Nanobody substitutions against a FecR C-terminal domain-containing protein

The target is the Protein FecR C-terminal domain-containing protein of the Rhizobium/Agrobacterium group.

Target sequence: MDNAPLSYVIEEMSRHFYGRIVVASSALADRRVSGTTKVANTDDALAFVTKALGVKVTRLGPLIVIRQ

Starting nanobody, numbered sequentially along the chain: QVQLVESGGGSVQAGGSLRLSCAASGYTSSIIVMGWFRQAPGKEREGVAALRTRSGSPYYADSVKGRFTVSLDNAKNTVYLQMNSLKPEDTALYYCAAFVKPPYSSSSNFVDSYWGQGTQVTVSA

Folding the sequences together gives this model.
Amino acid sequence: MDNAPLSYVIEEMSRHFYGRIVVASSALADRRVSGTTKVANTDDALAFVTKALGVKVTRLGPLIVIRQ
Amino acid sequence: QVQLVESGGGSVQAGGSLRLSCAASGYTSSIIVMGWFRQAPGKEREGVAALRTRSGSPYYADSVKGRFTVSLDNAKNTVYLQMNSLKPEDTALYYCAAFVKPPYSSSSNFVDSYWGQGTQVTVSA
């Protein structure tokens, strides 16, 4: 991905995750990320987003909460 | 805007129980998830339990499964955390959180978050 909005990344991850992904800051939707990740692998994609944006991730079973 | 007020914290001995309450007010009809987070000194804030407000479906951290129960009273816009078999490791400041779908959002995943002031839970050996 080259200069992609976080909303795009989260939508792609959501297609491959059976639960719900919630980003707890609407202001993050347009943040830009660049790099390579396997969006079909939820753990890889979460690690990529965490590293790229310095966000925190909480996983409560099928609920994933991404927050600042 | 949403305001959250926690109550029910306190000190107990290991093996004891506490029940936390969090009352929500303001624009509560747009809340999609409510839950509990906690933070011990020197540690990062971590998720404890949450539920989807529409379905009541609960979610738990592995460390609290079987001991804690999250529930919602929709009529009072109040979420509860029943904490049983408490351990010293449960000692933390417990925060209520509400996740609100903003109006006019094109994304179904992005929400605004609201947090309470925290209520202290202390579990002594």

Every structure here is a computer model, and the binding outcomes are predicted from those models rather than measured.

1. With threonine in place of Ser57, in the binder's CDR2, the design is expected to be a stronger binder than the starting nanobody. Neither side chain keeps up any contact with the target, so the interface offers no explanation. Threonine's branched side chain might steady the local backbone. This design becomes the baseline.

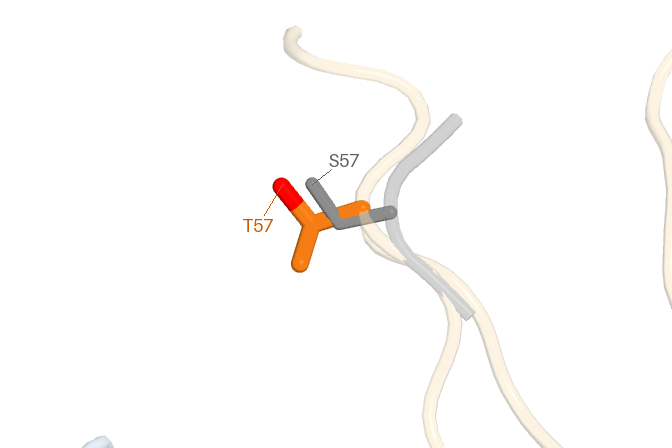
Threonine in place of Ser57, with no target residue near enough to draw; close-ups show old side chains in gray, new ones in orange and target residues in blue. These views use one predicted model apiece and draw its polar contacts as dashes; the text follows the consensus of the predictions, so the two can differ.

2. Tyrosine goes in place of both Asn109 and Phe110 in CDR3, and computed binding goes down. Tyr109 lies against target Ile10, Glu11 and Ser14, but loses asparagine's hydrogen bond to the target's Ile21 backbone. Phe110 nestles among target Leu6, Ser7, Ile10, Val23, Leu28 and Ala29, whereas Tyr110 retains only Ser7, Val23 and Ala29. A hydroxyl may suit this greasy pocket poorly, though either substitution could be responsible. The baseline stays.

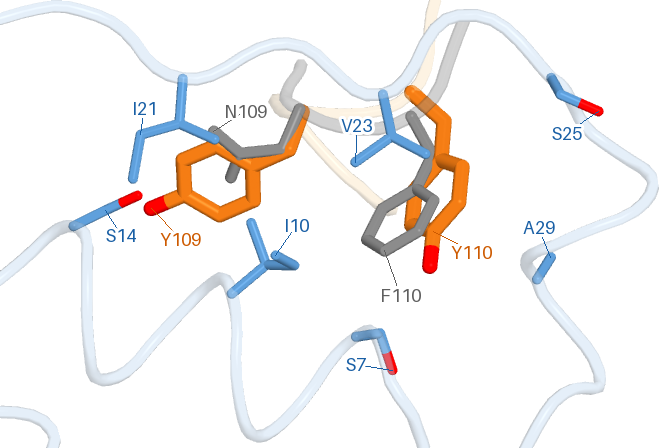
Tyrosines in place of Asn109 and Phe110, with target Ser7, Ile10, Ser14, Ile21, Val23, Ser25 and Ala29.

3. Aspartate in place of Asn109 leaves predicted affinity about the same. The binder residue gives up its contact with target Ile10 and its hydrogen bond to the Ile21 backbone, but forms a salt bridge with target Arg20. Its main-chain pairing with target Val23 survives. The exchange appears to be roughly even, and the baseline keeps asparagine.

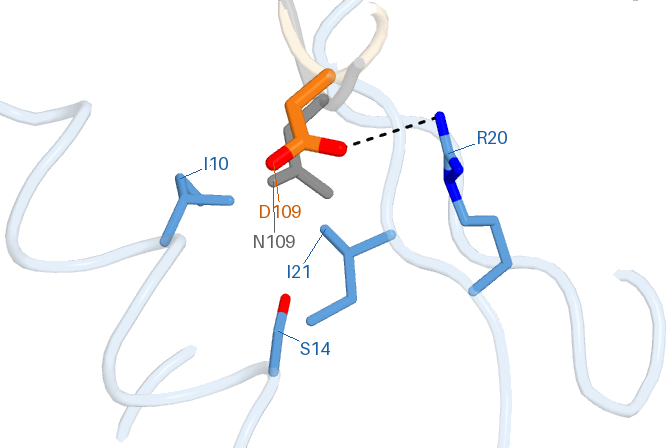
Aspartate in place of Asn109, with target Ile10, Ser14, Arg20 and Ile21.

4. Valine in place of Phe110 is predicted to diminish binding sharply. Valine touches only target Ser26 and Ala29, abandoning the pocket's Leu6, Ile10, Val23 and Leu28. The binder's neighboring Val111 and Asp112 also lose their hydrogen bonds to target Ser26. Being hydrophobic seems insufficient here: the ring's reach probably fills the pocket and holds the adjoining loop in position. Phe110 is retained.

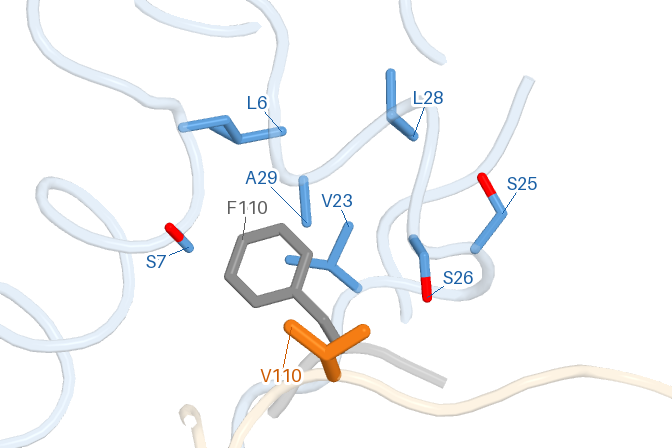
Valine in place of Phe110, with target Leu6, Ser7, Val23, Ser25, Ser26, Leu28 and Ala29.

5. Putting tryptophan in place of Phe99, earlier in CDR3, makes predicted affinity much lower. Both rings rest on target Ala24 and Val65, and the binder's framework Phe37 even gains a contact with target Arg67. The contacts therefore do not account for the drop. The larger indole may fit awkwardly between the two proteins, and it is not carried forward.

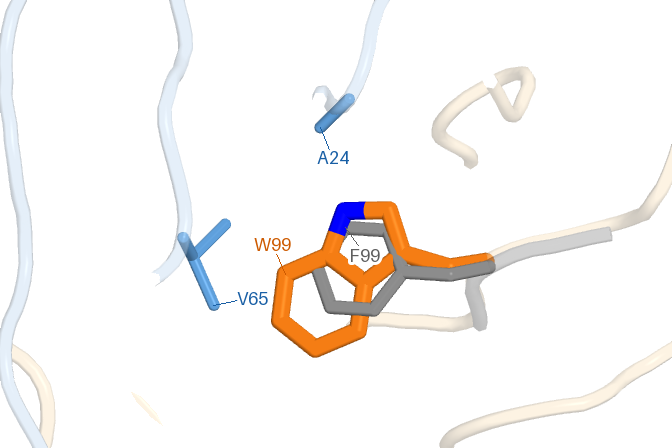
Tryptophan in place of Phe99, with target Ala24 and Val65.

6. With methionine in place of Phe99, computed binding is essentially unchanged. Methionine keeps the contact with target Val65 and loses Ala24, while binder Asp112 adds a hydrogen bond to the target's Ser26 backbone. Together with the tryptophan result, this suggests that a nonpolar side chain of suitable size matters more than aromaticity. The baseline keeps Phe99.

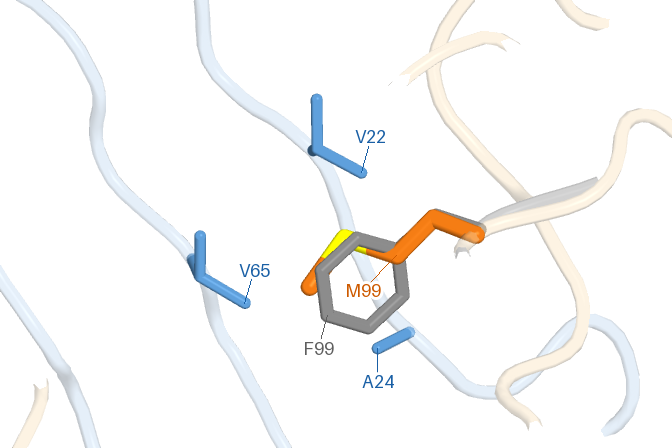
Methionine in place of Phe99, with target Val22, Ala24 and Val65.

7. Glutamate in place of Arg52 in CDR2, combined with asparagine in place of Phe110, is expected to reduce affinity. Glu52 turns a close approach of positive charges into a salt bridge with target Arg20, and binder Ser107 gains a hydrogen bond to target Glu11. However, the small, polar Asn110 only grazes target Ser7, Val23 and Ala29, and binder Val111 loses its backbone bond to target Ser26. Emptying the pocket plausibly outweighs any benefit from the charge reversal. Neither substitution is kept.

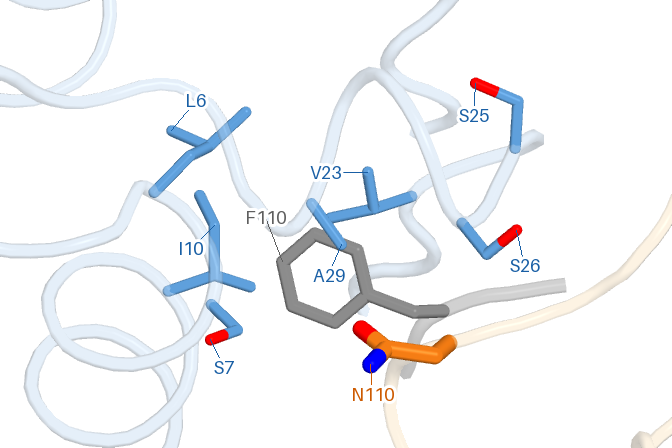
Asparagine in place of Phe110, with target Leu6, Ser7, Ile10, Val23, Ser25, Ser26 and Ala29.

8. The design with tryptophan in place of Ser113 in CDR3 is expected to be a far weaker binder. Serine hydrogen-bonds to the backbone of target Ala24, while tryptophan forfeits that bond and spreads across target Ala24, Val65 and Arg67. Nearby, binder Phe99 shifts from target Ala24 to Val22, and binder Val111 loses its hold on Val22. The bulky ring probably crowds its neighbors as well as removing a useful hydroxyl. Serine stays.

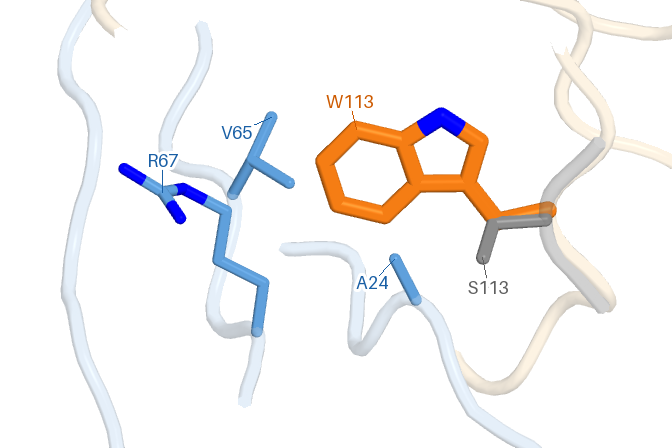
Tryptophan in place of Ser113, with target Ala24, Val65 and Arg67.

9. Pairing tyrosine in place of Phe110 with alanine in place of Ser113 sends computed binding steeply down. Tyr110 hydrogen-bonds to the target's Ser7 backbone and touches Ser26, but again lacks the contacts with Leu6, Ile10 and Leu28. Ala113 merely brushes target Ala24 and has no hydroxyl to offer its backbone. Both losses could matter, and this design cannot separate them. The baseline is unchanged.

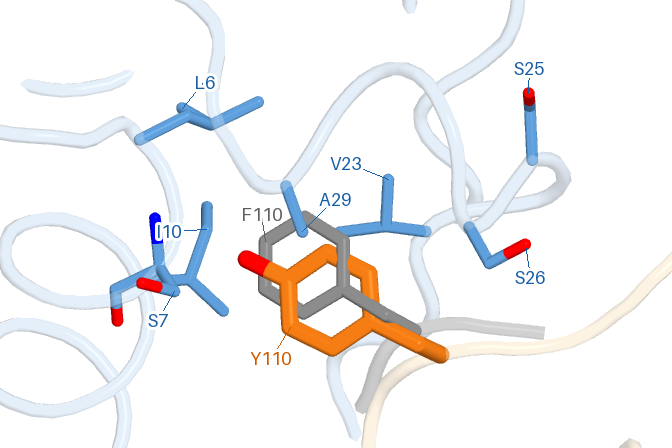
Tyrosine in place of Phe110, with target Leu6, Ser7, Ile10, Val23, Ser25, Ser26 and Ala29.

10. Next come alanine in place of Phe99 and isoleucine in place of Val111, both in CDR3, and predicted affinity is much lower. Ala99 no longer reaches target Ala24 or Val65. Ile111 preserves valine's contacts with target Val22 and Ala24 and its backbone bonds to Val23, Ser25 and Ser26, and adds side-chain contact with Val23. The gap left at position 99 is the likelier cause, although neither change is tested alone. Both are dropped.

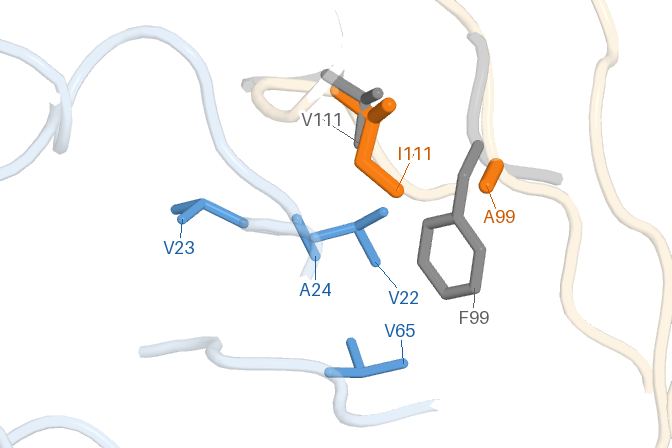
Alanine in place of Phe99 and isoleucine in place of Val111, with target Val22, Val23, Ala24 and Val65.

11. Leucine in place of Asp112 in CDR3 is expected to reduce affinity greatly. Aspartate hydrogen-bonds to target Ser26, which leucine's side chain cannot do, and leucine only skims target Ala24 and Ser25. Farther away, the binder's framework Arg45 loses its backbone hydrogen bond with target Arg67 and sits near its positive charge, while binder Tyr59 leaves target Leu60 and Leu63. Aspartate may therefore help set how the whole nanobody sits. It remains in the baseline.

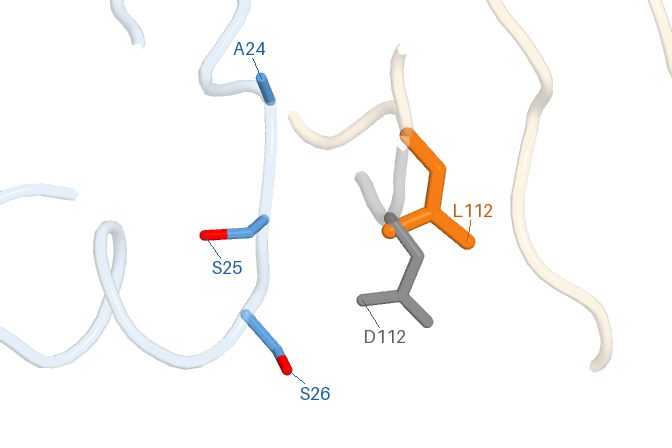
Leucine in place of Asp112, with target Ala24, Ser25 and Ser26.

12. For glutamine in place of Asp112, computed binding also goes far down. Although polar, glutamine makes no hydrogen bond to target Ser26 and has only glancing contact with Ala24. Binder Arg45 loses its bond to target Arg67, binder Asn109 its bond to target Ile21, and binder Phe99 its contact with target Ala24. Polarity alone appears inadequate, so aspartate's length, charge or both probably count. The baseline holds.

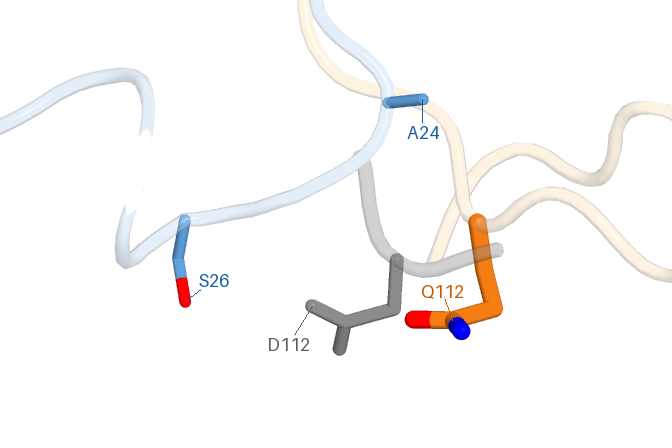
Glutamine in place of Asp112, with target Ala24 and Ser26.

13. Threonine in place of Ile31, in CDR1, is predicted to boost binding. Neither residue makes lasting contact with the target. Binder Asp112 gains a hydrogen bond to the target's Ser26 backbone, but that bond also appears in design 6 without any overall gain, so it is an uncertain explanation. The effect is presumably indirect. The new baseline carries Thr31 and Thr57.

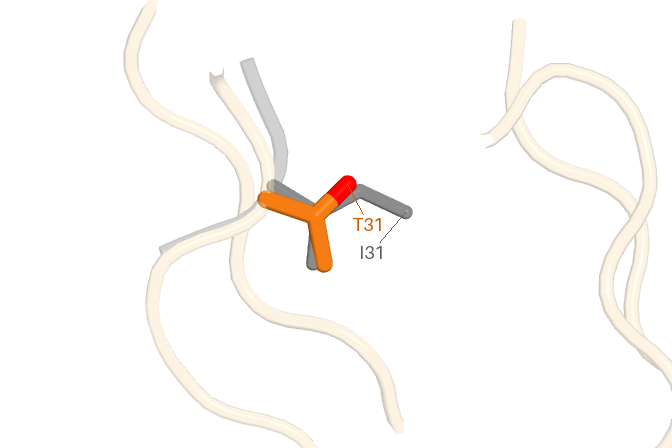
Threonine in place of Ile31, with no target residue near enough to draw.

14. Leucine in place of Arg52, together with methionine in place of Val111, is expected to enhance affinity. Leu52 still rests against target Arg20 but brings no positive charge to repel it. Met111 keeps the contact with target Val22 and the backbone bonds to Val23, Ser25 and Ser26, while letting go of Ala24. Binder Phe99 gains contact with target Val22, and binder Ser113 with Ala24. In exchange, binder Ser108 loses its backbone bond with target Arg20, and binder Asp112 its extra bond to the Ser26 backbone. Relieved repulsion and rearranged packing are both plausible causes, and neither is isolated. Both substitutions join the baseline.

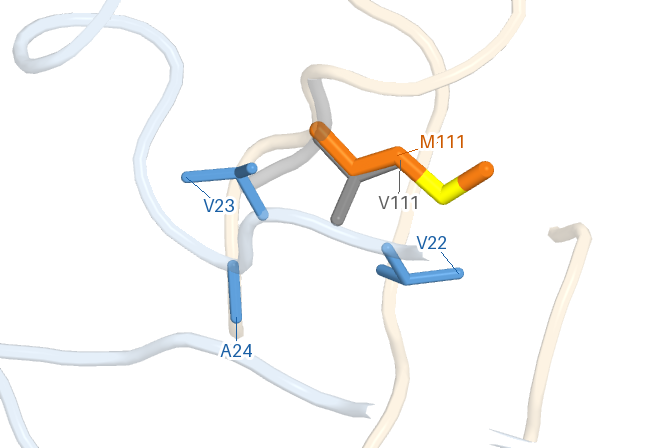
Methionine in place of Val111, with target Val22, Val23 and Ala24.

15. Combining leucine in place of Tyr59 in CDR2 with threonine in place of Asp112 gives a design expected to be a much weaker binder. Tyr59 covers target Leu60, Pro62 and Leu63, and the smaller leucine misses Leu60. Thr112 loses the hydrogen bond to target Ser26 and comes away from the target, though binder Ser108 regains its bond with target Arg20. Designs 11 and 12 make the loss of aspartate a likely cause, leaving the effect of Leu59 unresolved. Neither is adopted.

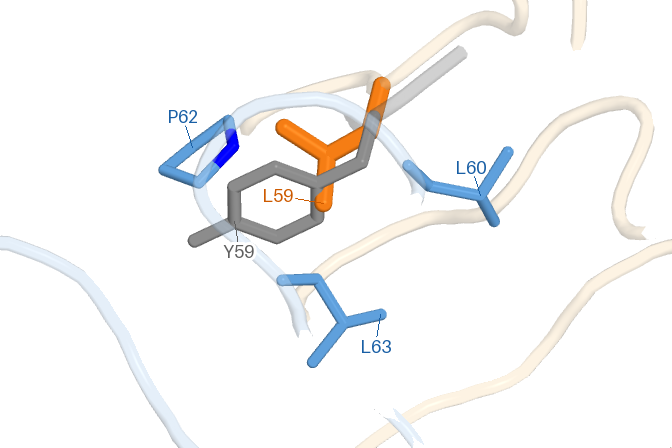
Leucine in place of Tyr59, with target Leu60, Pro62 and Leu63.

16. With threonine in place of Pro102 in CDR3, predicted affinity is lower. Both residues make only faint contact with target Ser26, so the contacts do not explain the difference. Proline restricts backbone motion and may help hold the loop in its bound shape. The baseline keeps it.

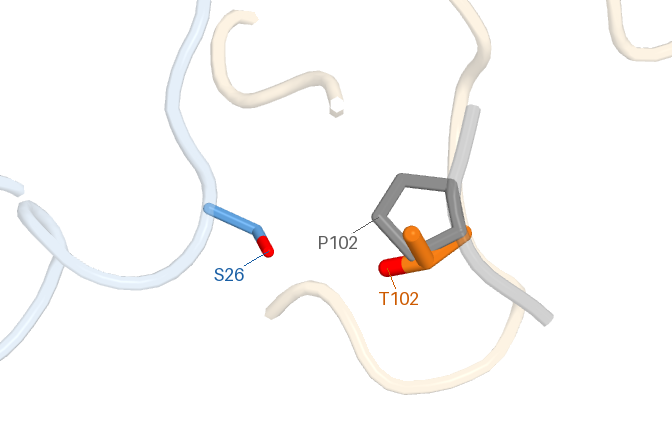
Threonine in place of Pro102, with target Ser26.

The best overall is design 14, which carries Thr31, Leu52, Thr57 and Met111. It is expected to be a far stronger binder than the starting nanobody, and its interface is modeled with confidence.

Final sequence: QVQLVESGGGSVQAGGSLRLSCAASGYTSSTIVMGWFRQAPGKEREGVAALLTRSGTPYYADSVKGRFTVSLDNAKNTVYLQMNSLKPEDTALYYCAAFVKPPYSSSSNFMDSYWGQGTQVTVSA

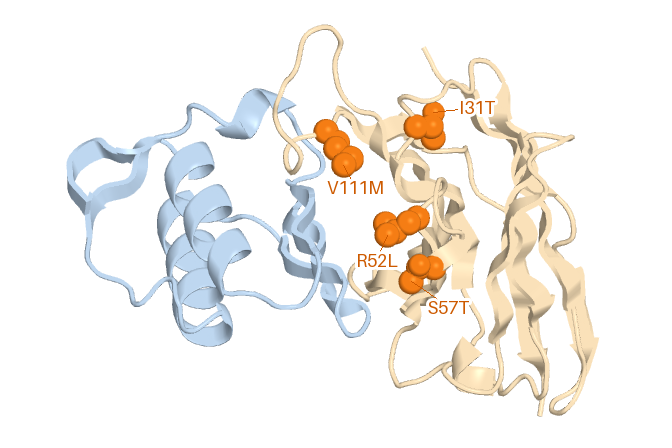
The whole final complex, with the target in pale blue, the binder in pale orange and side chains that differ from the start as orange spheres.

For this target, the predictions favor a CDR3 whose backbone pairs with target Val23, Ser25 and Ser26 through binder positions 109 and 111. Beside that pairing, they favor phenylalanine at 110 to fill the pocket around target Leu6, Ile10, Val23 and Leu28, aspartate at 112 to hydrogen-bond to target Ser26, and a small serine at 113 to reach the target's Ala24 backbone. Binder position 99 suits phenylalanine or methionine against target Val65, and position 109 accepts asparagine or aspartate.

The favored design also sets uncharged Leu52 beside target Arg20 and Met111 against target Val22, a combination supported only as a pair. It retains Tyr59 over target Leu60, Pro62 and Leu63, along with the framework contacts of Phe37 with target Thr58 and Arg45 with target Arg67. Away from the main contacts, the models prefer threonine at 31 and 57 and proline at 102.

The predictions argue against shrinking the side chain at 110, replacing Asp112, or putting tryptophan at 99 or 113. Tyrosine at 110 and alanine at 99 or 113 also look unpromising, although each appears only alongside another substitution.